# Binder design against a Lutibacter head-tail connector protein

Target sequence: MAVYIFKQAHPSPTLISLVDAGKQLKFEKDWEVADELNEKSLVEVYIQAAIKAAENYIGLSINQAKFKLTTNQFTNNLAFTRGPISAIESITYKDEAGDVQTLDNSLYELRPLDRYQQELFFENFDELPTVISGVSNAVTINITTGYGAADELPEDIRSAIYLIMTSLYENRQDSVEKLPKASTVLLQPYRIY

Starting binder, a 63-residue minibinder: DEREYRKGGYLYRMRRRKNYIIYILEDPAGNELELTAPYSDDPEVYRRIFEELKAKMEELAAQ

The two are predicted to dock like this:
Amino acid sequence: MAVYIFKQAHPSPTLISLVDAGKQLKFEKDWEVADELNEKSLVEVYIQAAIKAAENYIGLSINQAKFKLTTNQFTNNLAFTRGPISAIESITYKDEAGDVQTLDNSLYELRPLDRYQQELFFENFDELPTVISGVSNAVTINITTGYGAADELPEDIRSAIYLIMTSLYENRQDSVEKLPKASTVLLQPYRIY
Amino acid sequence: DEREYRKGGYLYRMRRRKNYIIYILEDPAGNELELTAPYSDDPEVYRRIFEELKAKMEELAAQ
């Protein structure tokens, strides 16, 4: 059974605003003035670098990511290993005529597999529709991971990102090889072991 | 153990694991498509998988 994992190109929602980032950096210029001096784009780079560093430390998505998983048949207890799923947006399938159908979302749920992984579960698996045979994308599972809005981001993750961002900004001439100790303390509860 | 090819704006990578290979295709827009498959020493398998992944990616990106 083949499983294709398609990660869609997706503009990241803003999780850390420039206004709030500026307050953390004690940035004294108006952002219109900072834009003229190319400082806005520099701060945006450090925000994203800090988010990425936090993601690498915890092993989970923070910036929103969107995936399509394709299989040749419905598979019960299908584990997804690309960080925590925040939503299954839809499950579609090709019926025996090859027509695309949307599976009623009441027929499936995410169940915890362990501390940080979930599995796709179908309660009445044997009653699922028959899919077209011999097609590698007969079933498509649309998945979102990470956080979709600034107010969804846990405050300890936000604070850790601020610490990392500040460290990167203040040390921008040097290579920073380790995260600030305070940031790793804040991130520890989210870390996959 | 990663091999990399750049062709027509695509980036094609292969990662070896204990019991399988992961094939990864990235298009110019930044979409990524990944397939896990058995080992093969046949260079033609790698070319066929590239063409399969390219076609599949175009289909999935259009949805």

The site on this head-tail connector protein comprises strand residues Y4, I5, F6, K7, K68, T70 and K94, and loop residues A2, V3, Q8, A9, R82, S136 and N137. The binder's fourth strand pairs with the target backbone at I5 and K7, and its helix lies against target Y4 and F6.

All structures and binding outcomes here are computed, not measured. Each mutant makes a replacement in the binder and is compared with the reference, the best design so far.

## N31L

Assume N31L is introduced. Does binding drop?

Prediction: Yes, sharply. In the binder's strand, N31 rests on target F6 and hydrogen-bonds to the backbone of target A9. The mutant has no reliable bound structure. Leucine is similar in size but lacks the amide, so losing that bond is a likely cause.

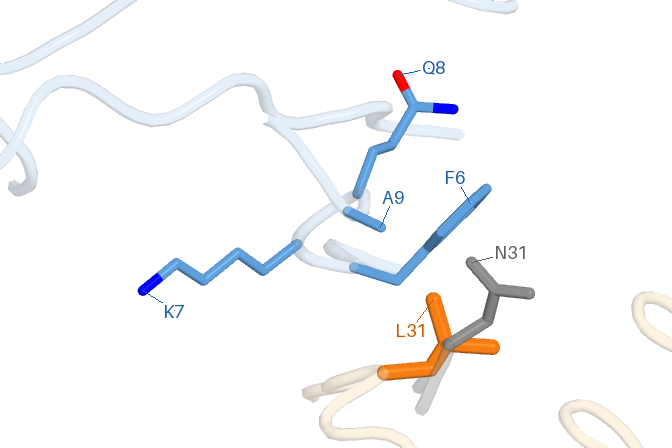
N31L beside target F6, K7, Q8 and A9, with the old side chain gray, the new one orange and target residues blue. Here and below, any dashes link polar atoms that lie close in one sampled model; a bond that most other predictions lack is treated as absent in the text.

## E34D

Is the E34D mutant preferred over the reference?

Prediction: No, the reference binds far better. Binder E34 pairs its backbone with target I5 and forms a salt bridge with target R82. With aspartate, the binder cannot be placed confidently. The charge survives, but the shorter side chain may not reach R82, and it generally suits strands less well.

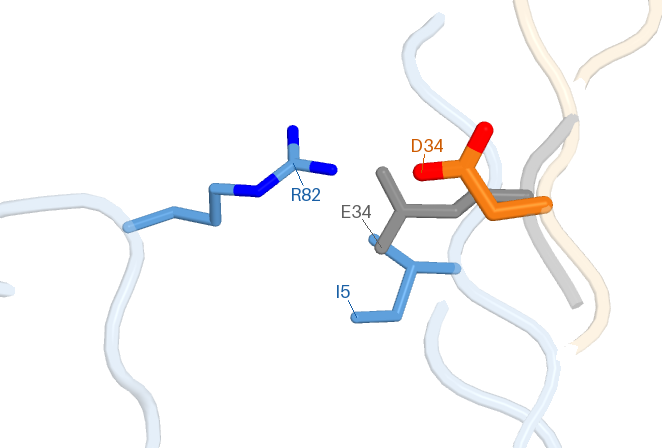
E34D laid onto the reference pose, with target I5 and R82.

## E59L

How would you characterise the effect of E59L?

Prediction: Strongly unfavourable. From the binder's helix, E59 makes a salt bridge with target K94 and a hydrogen bond with target N137. Leucine can make neither and has no lasting target contact. Binder L33 also leaves target Y4, while binder E32 gains contacts with target K7 and K52. These apparently cannot make up for the losses.

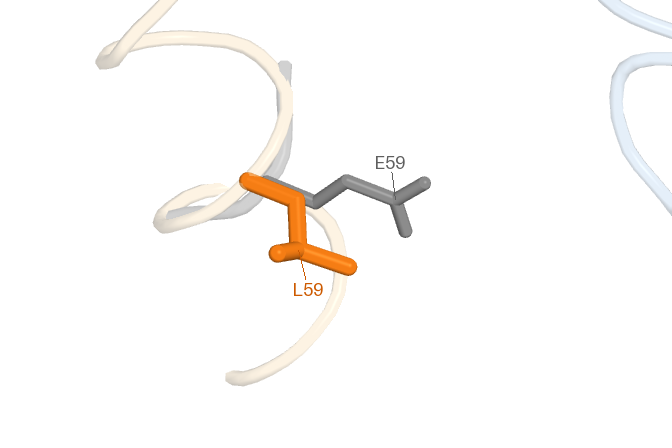
E59L with the old binder laid onto the new pose, and no target residue near enough to draw.

## E34L

Suppose E34L is made. Does binding weaken?

Prediction: Yes, greatly. No dependable complex emerges. Leucine could in principle keep the backbone pairing with target I5, but it offers target R82 no charge. Together with E34D, this suggests that both charge and reach matter.

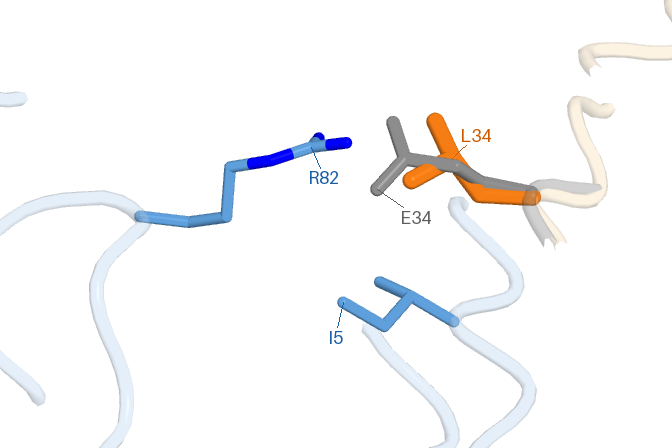
E34L overlaid on the reference pose, with target I5 and R82.

## M57Q

Does M57Q engage the target better than the reference?

Prediction: No, it binds much less well. Binder M57 lies against target F6 from the helix, whereas the mutant's placement is uncertain. Glutamine is about as long, but its polar amide is probably a poor substitute for methionine's nonpolar tip beside this ring.

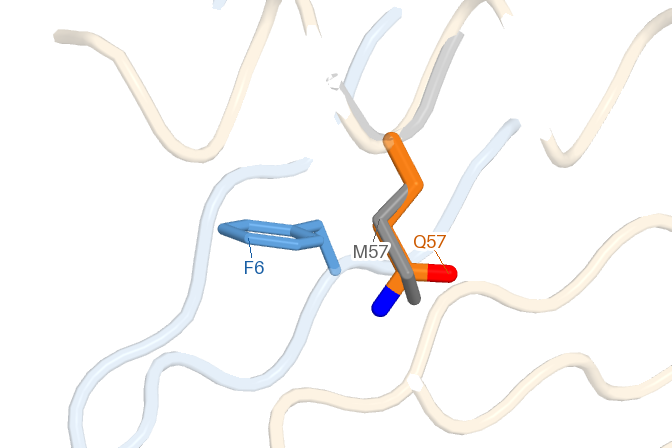
M57Q laid onto the reference pose, with target F6.

## A61L

What effect does A61L have on binding?

Prediction: Unfavourable; binding suffers. Near the end of the binder's helix, A61 only grazes target F6, and leucine makes fuller contact. Binder R17 also meets target Y193, and binder E32 reaches target K7 and K52. However, binder E59 loses its hydrogen bond to target N137. The added bulk may shift the helix at a cost that outweighs the new contacts.

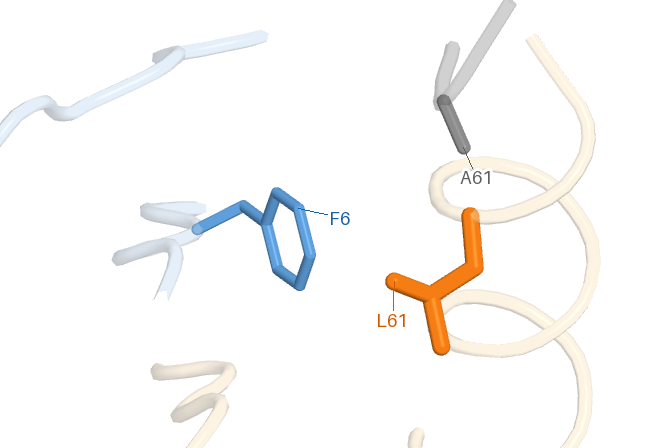
A61L beside target F6.

## N31F

Assume N31F is introduced. Does binding fall?

Prediction: Yes, steeply. A phenyl ring might seem a natural partner for target F6, yet no trustworthy bound structure results. Like leucine, it cannot supply asparagine's hydrogen bond to the backbone of target A9.

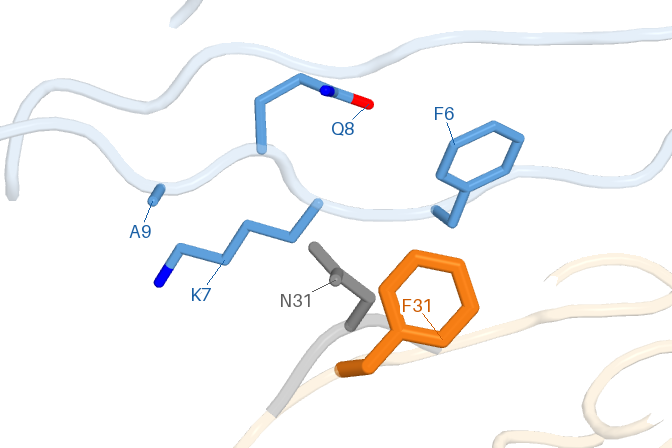
N31F with target F6, K7, Q8 and A9.

## R47M

Is R47M preferred over the reference?

Prediction: Yes, it binds better. This position in the binder's helix has no consistent target contact as either arginine or methionine, so contacts do not explain the gain. An effect on the binder's own fold or charge is possible. R47M is carried forward in the new reference.

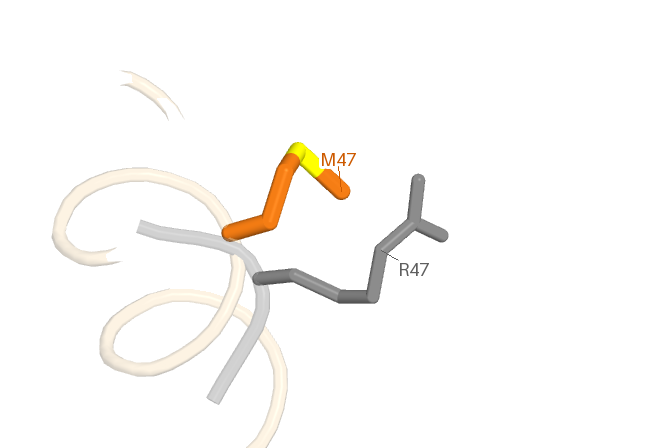
R47M, with no target residue close enough to draw.

## L33T

How does L33T affect binding?

Prediction: Very unfavourably. From the binder's strand, L33 nestles against target Y4 and F6. With threonine, the complex becomes uncertain. Threonine suits strands, but it is probably too small and polar to cover these rings.

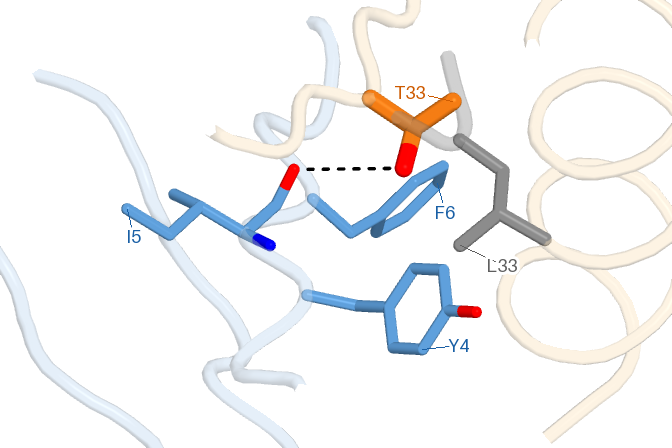
L33T with target Y4, I5 and F6.

## N31M

Suppose N31M is made. Does binding decline?

Prediction: Yes, markedly. Flexible methionine yields no convincing complex, just as with leucine and phenylalanine. Nonpolar side chains of different shapes fare alike, which points to the hydrogen bond with target A9 as the missing feature.

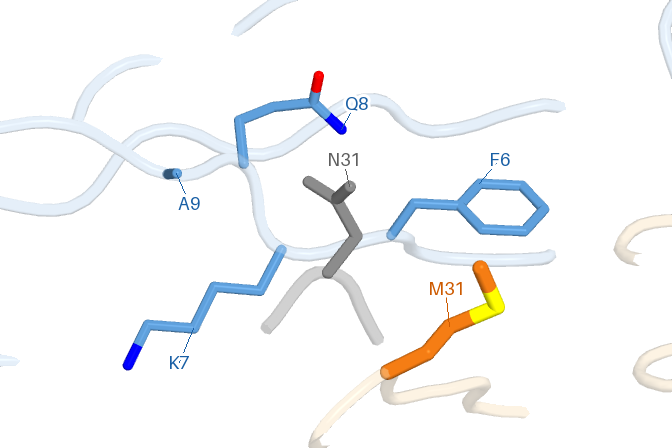
N31M with target F6, K7, Q8 and A9.

## L60W

Does L60W outdo the reference in engaging the target?

Prediction: No, the reference binds far better. Binder L60 sits on target F6 from the helix, while the mutant settles into no reliable position. Tryptophan's large, rigid ring system may not fit the space leucine occupies.

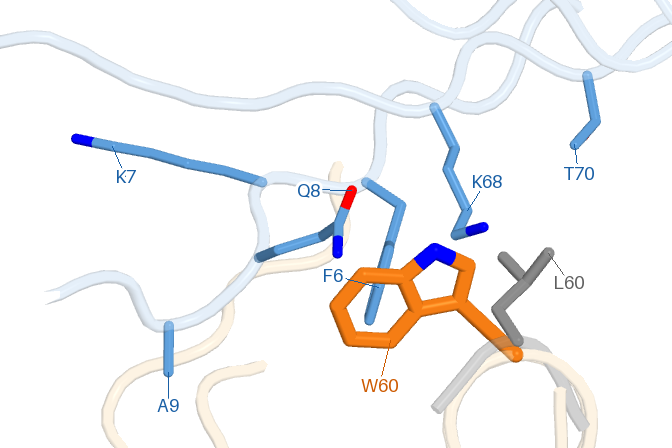
L60W overlaid on the reference pose, with target F6, K7, Q8, A9, K68 and T70.

## L60M

How would you characterise the effect of L60M?

Prediction: Strongly unfavourable. Methionine keeps the contact with target F6 and adds target K68, so the contacts do not account for the loss. Leucine's compact, branched shape may fit better than a flexible chain.

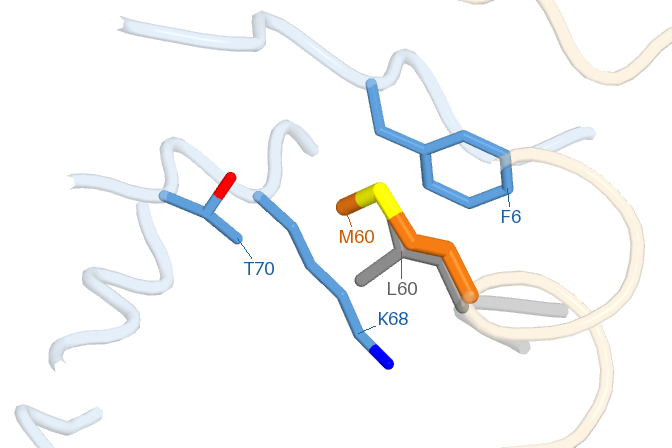
L60M with target F6, K68 and T70.

## K56Q

Assume K56Q is introduced. Does binding drop?

Prediction: No, it rises. In the binder's helix, K56 lies on target Y4 and hydrogen-bonds to target S136. Glutamine keeps both interactions, touches target N137 and hydrogen-bonds to target T70. Binder E52 now rests on target Y4 and bonds to target S136, and binder L60 reaches target K68.

A shorter, neutral side chain may let the helix settle more closely against this partly polar surface. K56Q joins R47M in the reference.

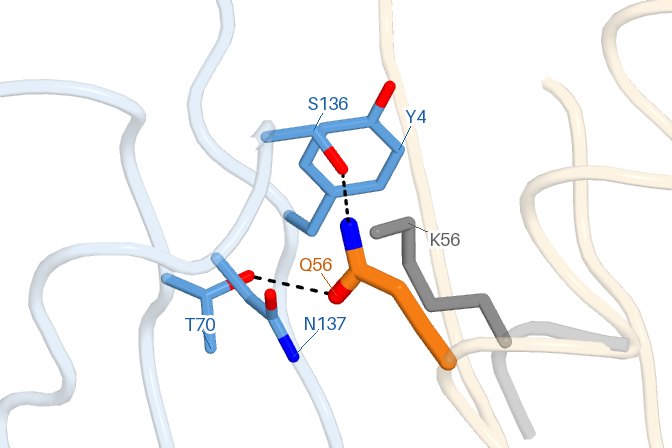
K56Q with target Y4, T70, S136 and N137.

## L33I

Is L33I preferred over the reference?

Prediction: No; the two bind about equally. Binder L33 now touches target Y4, I5 and F6. Isoleucine gives up I5 but keeps the aromatic contacts. Set beside L33T, this suggests that nonpolar bulk matters more here than the branching pattern. The reference keeps leucine.

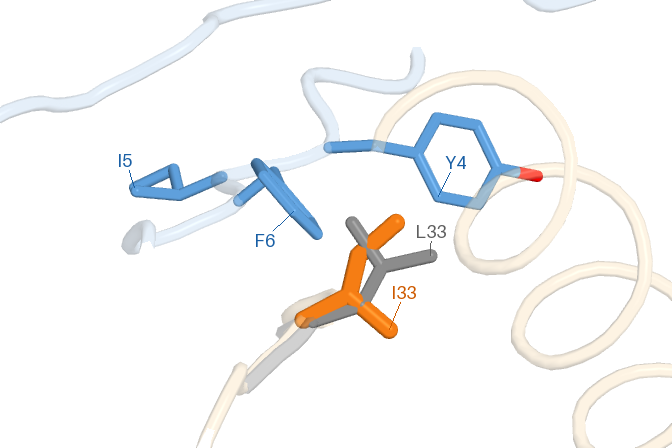
L33I with target Y4, I5 and F6.

## L60R

What effect does L60R have on binding?

Prediction: Highly unfavourable. Binder L60 now contacts target F6, K68 and T70. Arginine lies against target Y4, F6 and T70 and hydrogen-bonds to T70 and S136. Meanwhile, binder Q56 loses its bond to T70, and binder E52 loses its Y4 packing and S136 bond. The long, charged side chain seems to fit leucine's space poorly and compete with its neighbours.

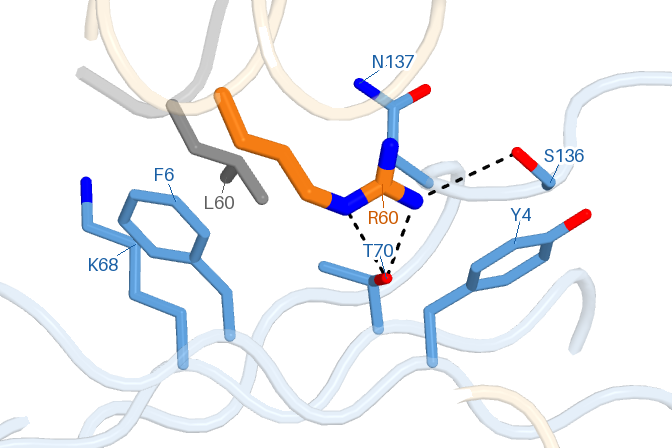
L60R with target Y4, F6, K68, T70, S136 and N137.

## Q56S

Suppose Q56S is made. Does binding weaken?

Prediction: Yes, it drops. Binder Q56 contacts target Y4 and N137 and hydrogen-bonds to target T70 and S136, whereas serine merely brushes Y4. Binder E52 also loses its Y4 packing and S136 bond. Serine may be too small to support this part of the interface.

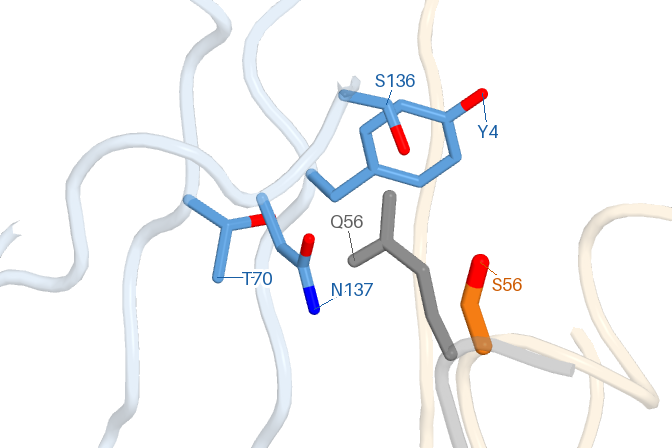
Q56S with target Y4, T70, S136 and N137.

## Q56T

Does Q56T engage the target better than the reference?

Prediction: No; binding is about level. Threonine only skims target Y4 and S136, so glutamine's own hydrogen bonds appear dispensable. Binder E52, however, keeps its contacts. Its Y4 packing and S136 bond accompany glutamine and threonine but not lysine or serine, and may better explain the results at this position. The reference keeps glutamine.

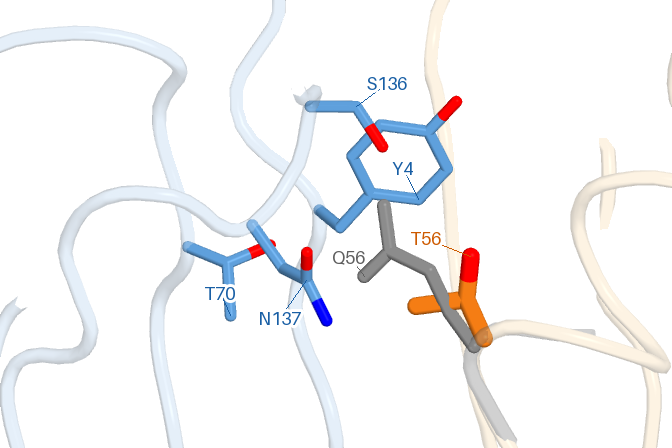
Q56T with target Y4, T70, S136 and N137.

## L60A

How does L60A affect binding?

Prediction: Very unfavourably. No credible bound structure is found. Alanine suits a helix, but its methyl group probably cannot span target F6, K68 and T70. With larger and more flexible replacements also faring poorly, this position seems to depend on leucine's size and shape.

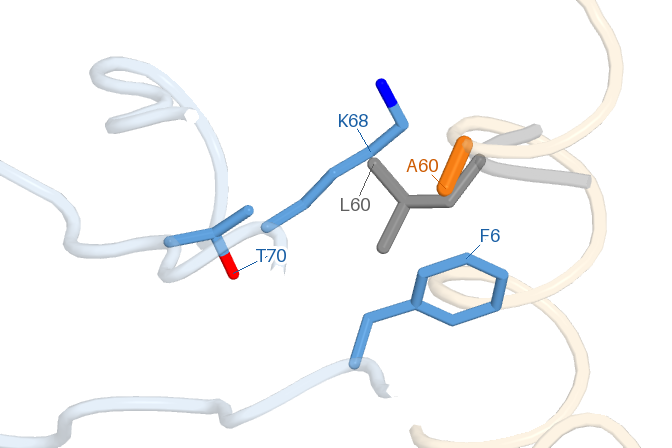
L60A laid onto the reference pose, with target F6, K68 and T70.

## The resulting design

The best design overall is R47M+K56Q. It is predicted to bind far better than the starting binder, with a confidently modelled interface.

Final sequence: DEREYRKGGYLYRMRRRKNYIIYILEDPAGNELELTAPYSDDPEVYMRIFEELKAQMEELAAQ

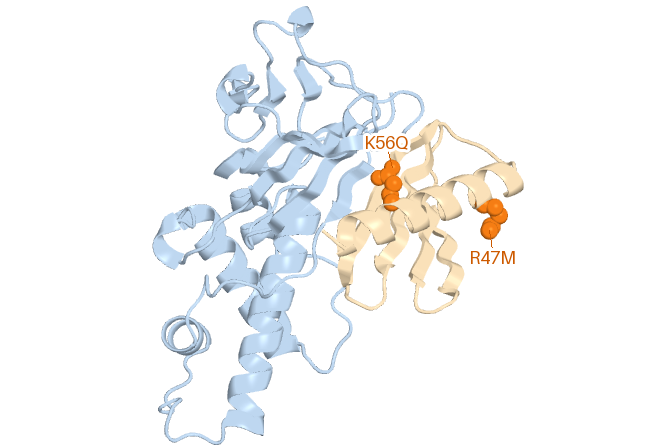
The whole final complex, with the target pale blue, the binder pale orange and the side chains of R47M+K56Q as orange spheres.

## What this target wants from a binder

The predictions favour a binder strand that pairs through E32 and E34 with the backbone of target K7 and I5, and nonpolar side chains covering target Y4 and F6. Binder position 33 takes leucine or isoleucine, 57 prefers methionine to glutamine, and 60 prefers leucine to every alternative tried. Binder L35 and L53 also cover target Y4, though neither is tested.

Around this patch, the predictions favour specific polar partners: binder N31 for the backbone of target A9, E34 for target R82, and E59 for target K94 and N137. Glutamine or threonine suits binder position 56, perhaps by helping binder E52 meet target Y4 and S136. Methionine is preferred to arginine at binder position 47, without a steady target contact.

The changes to avoid, according to the predictions, are nonpolar replacements at binder positions 31, 34 and 59, shortening E34, polar replacements at 33 and 57, serine at 56, any of the tested substitutes for L60, and leucine's extra bulk at 61.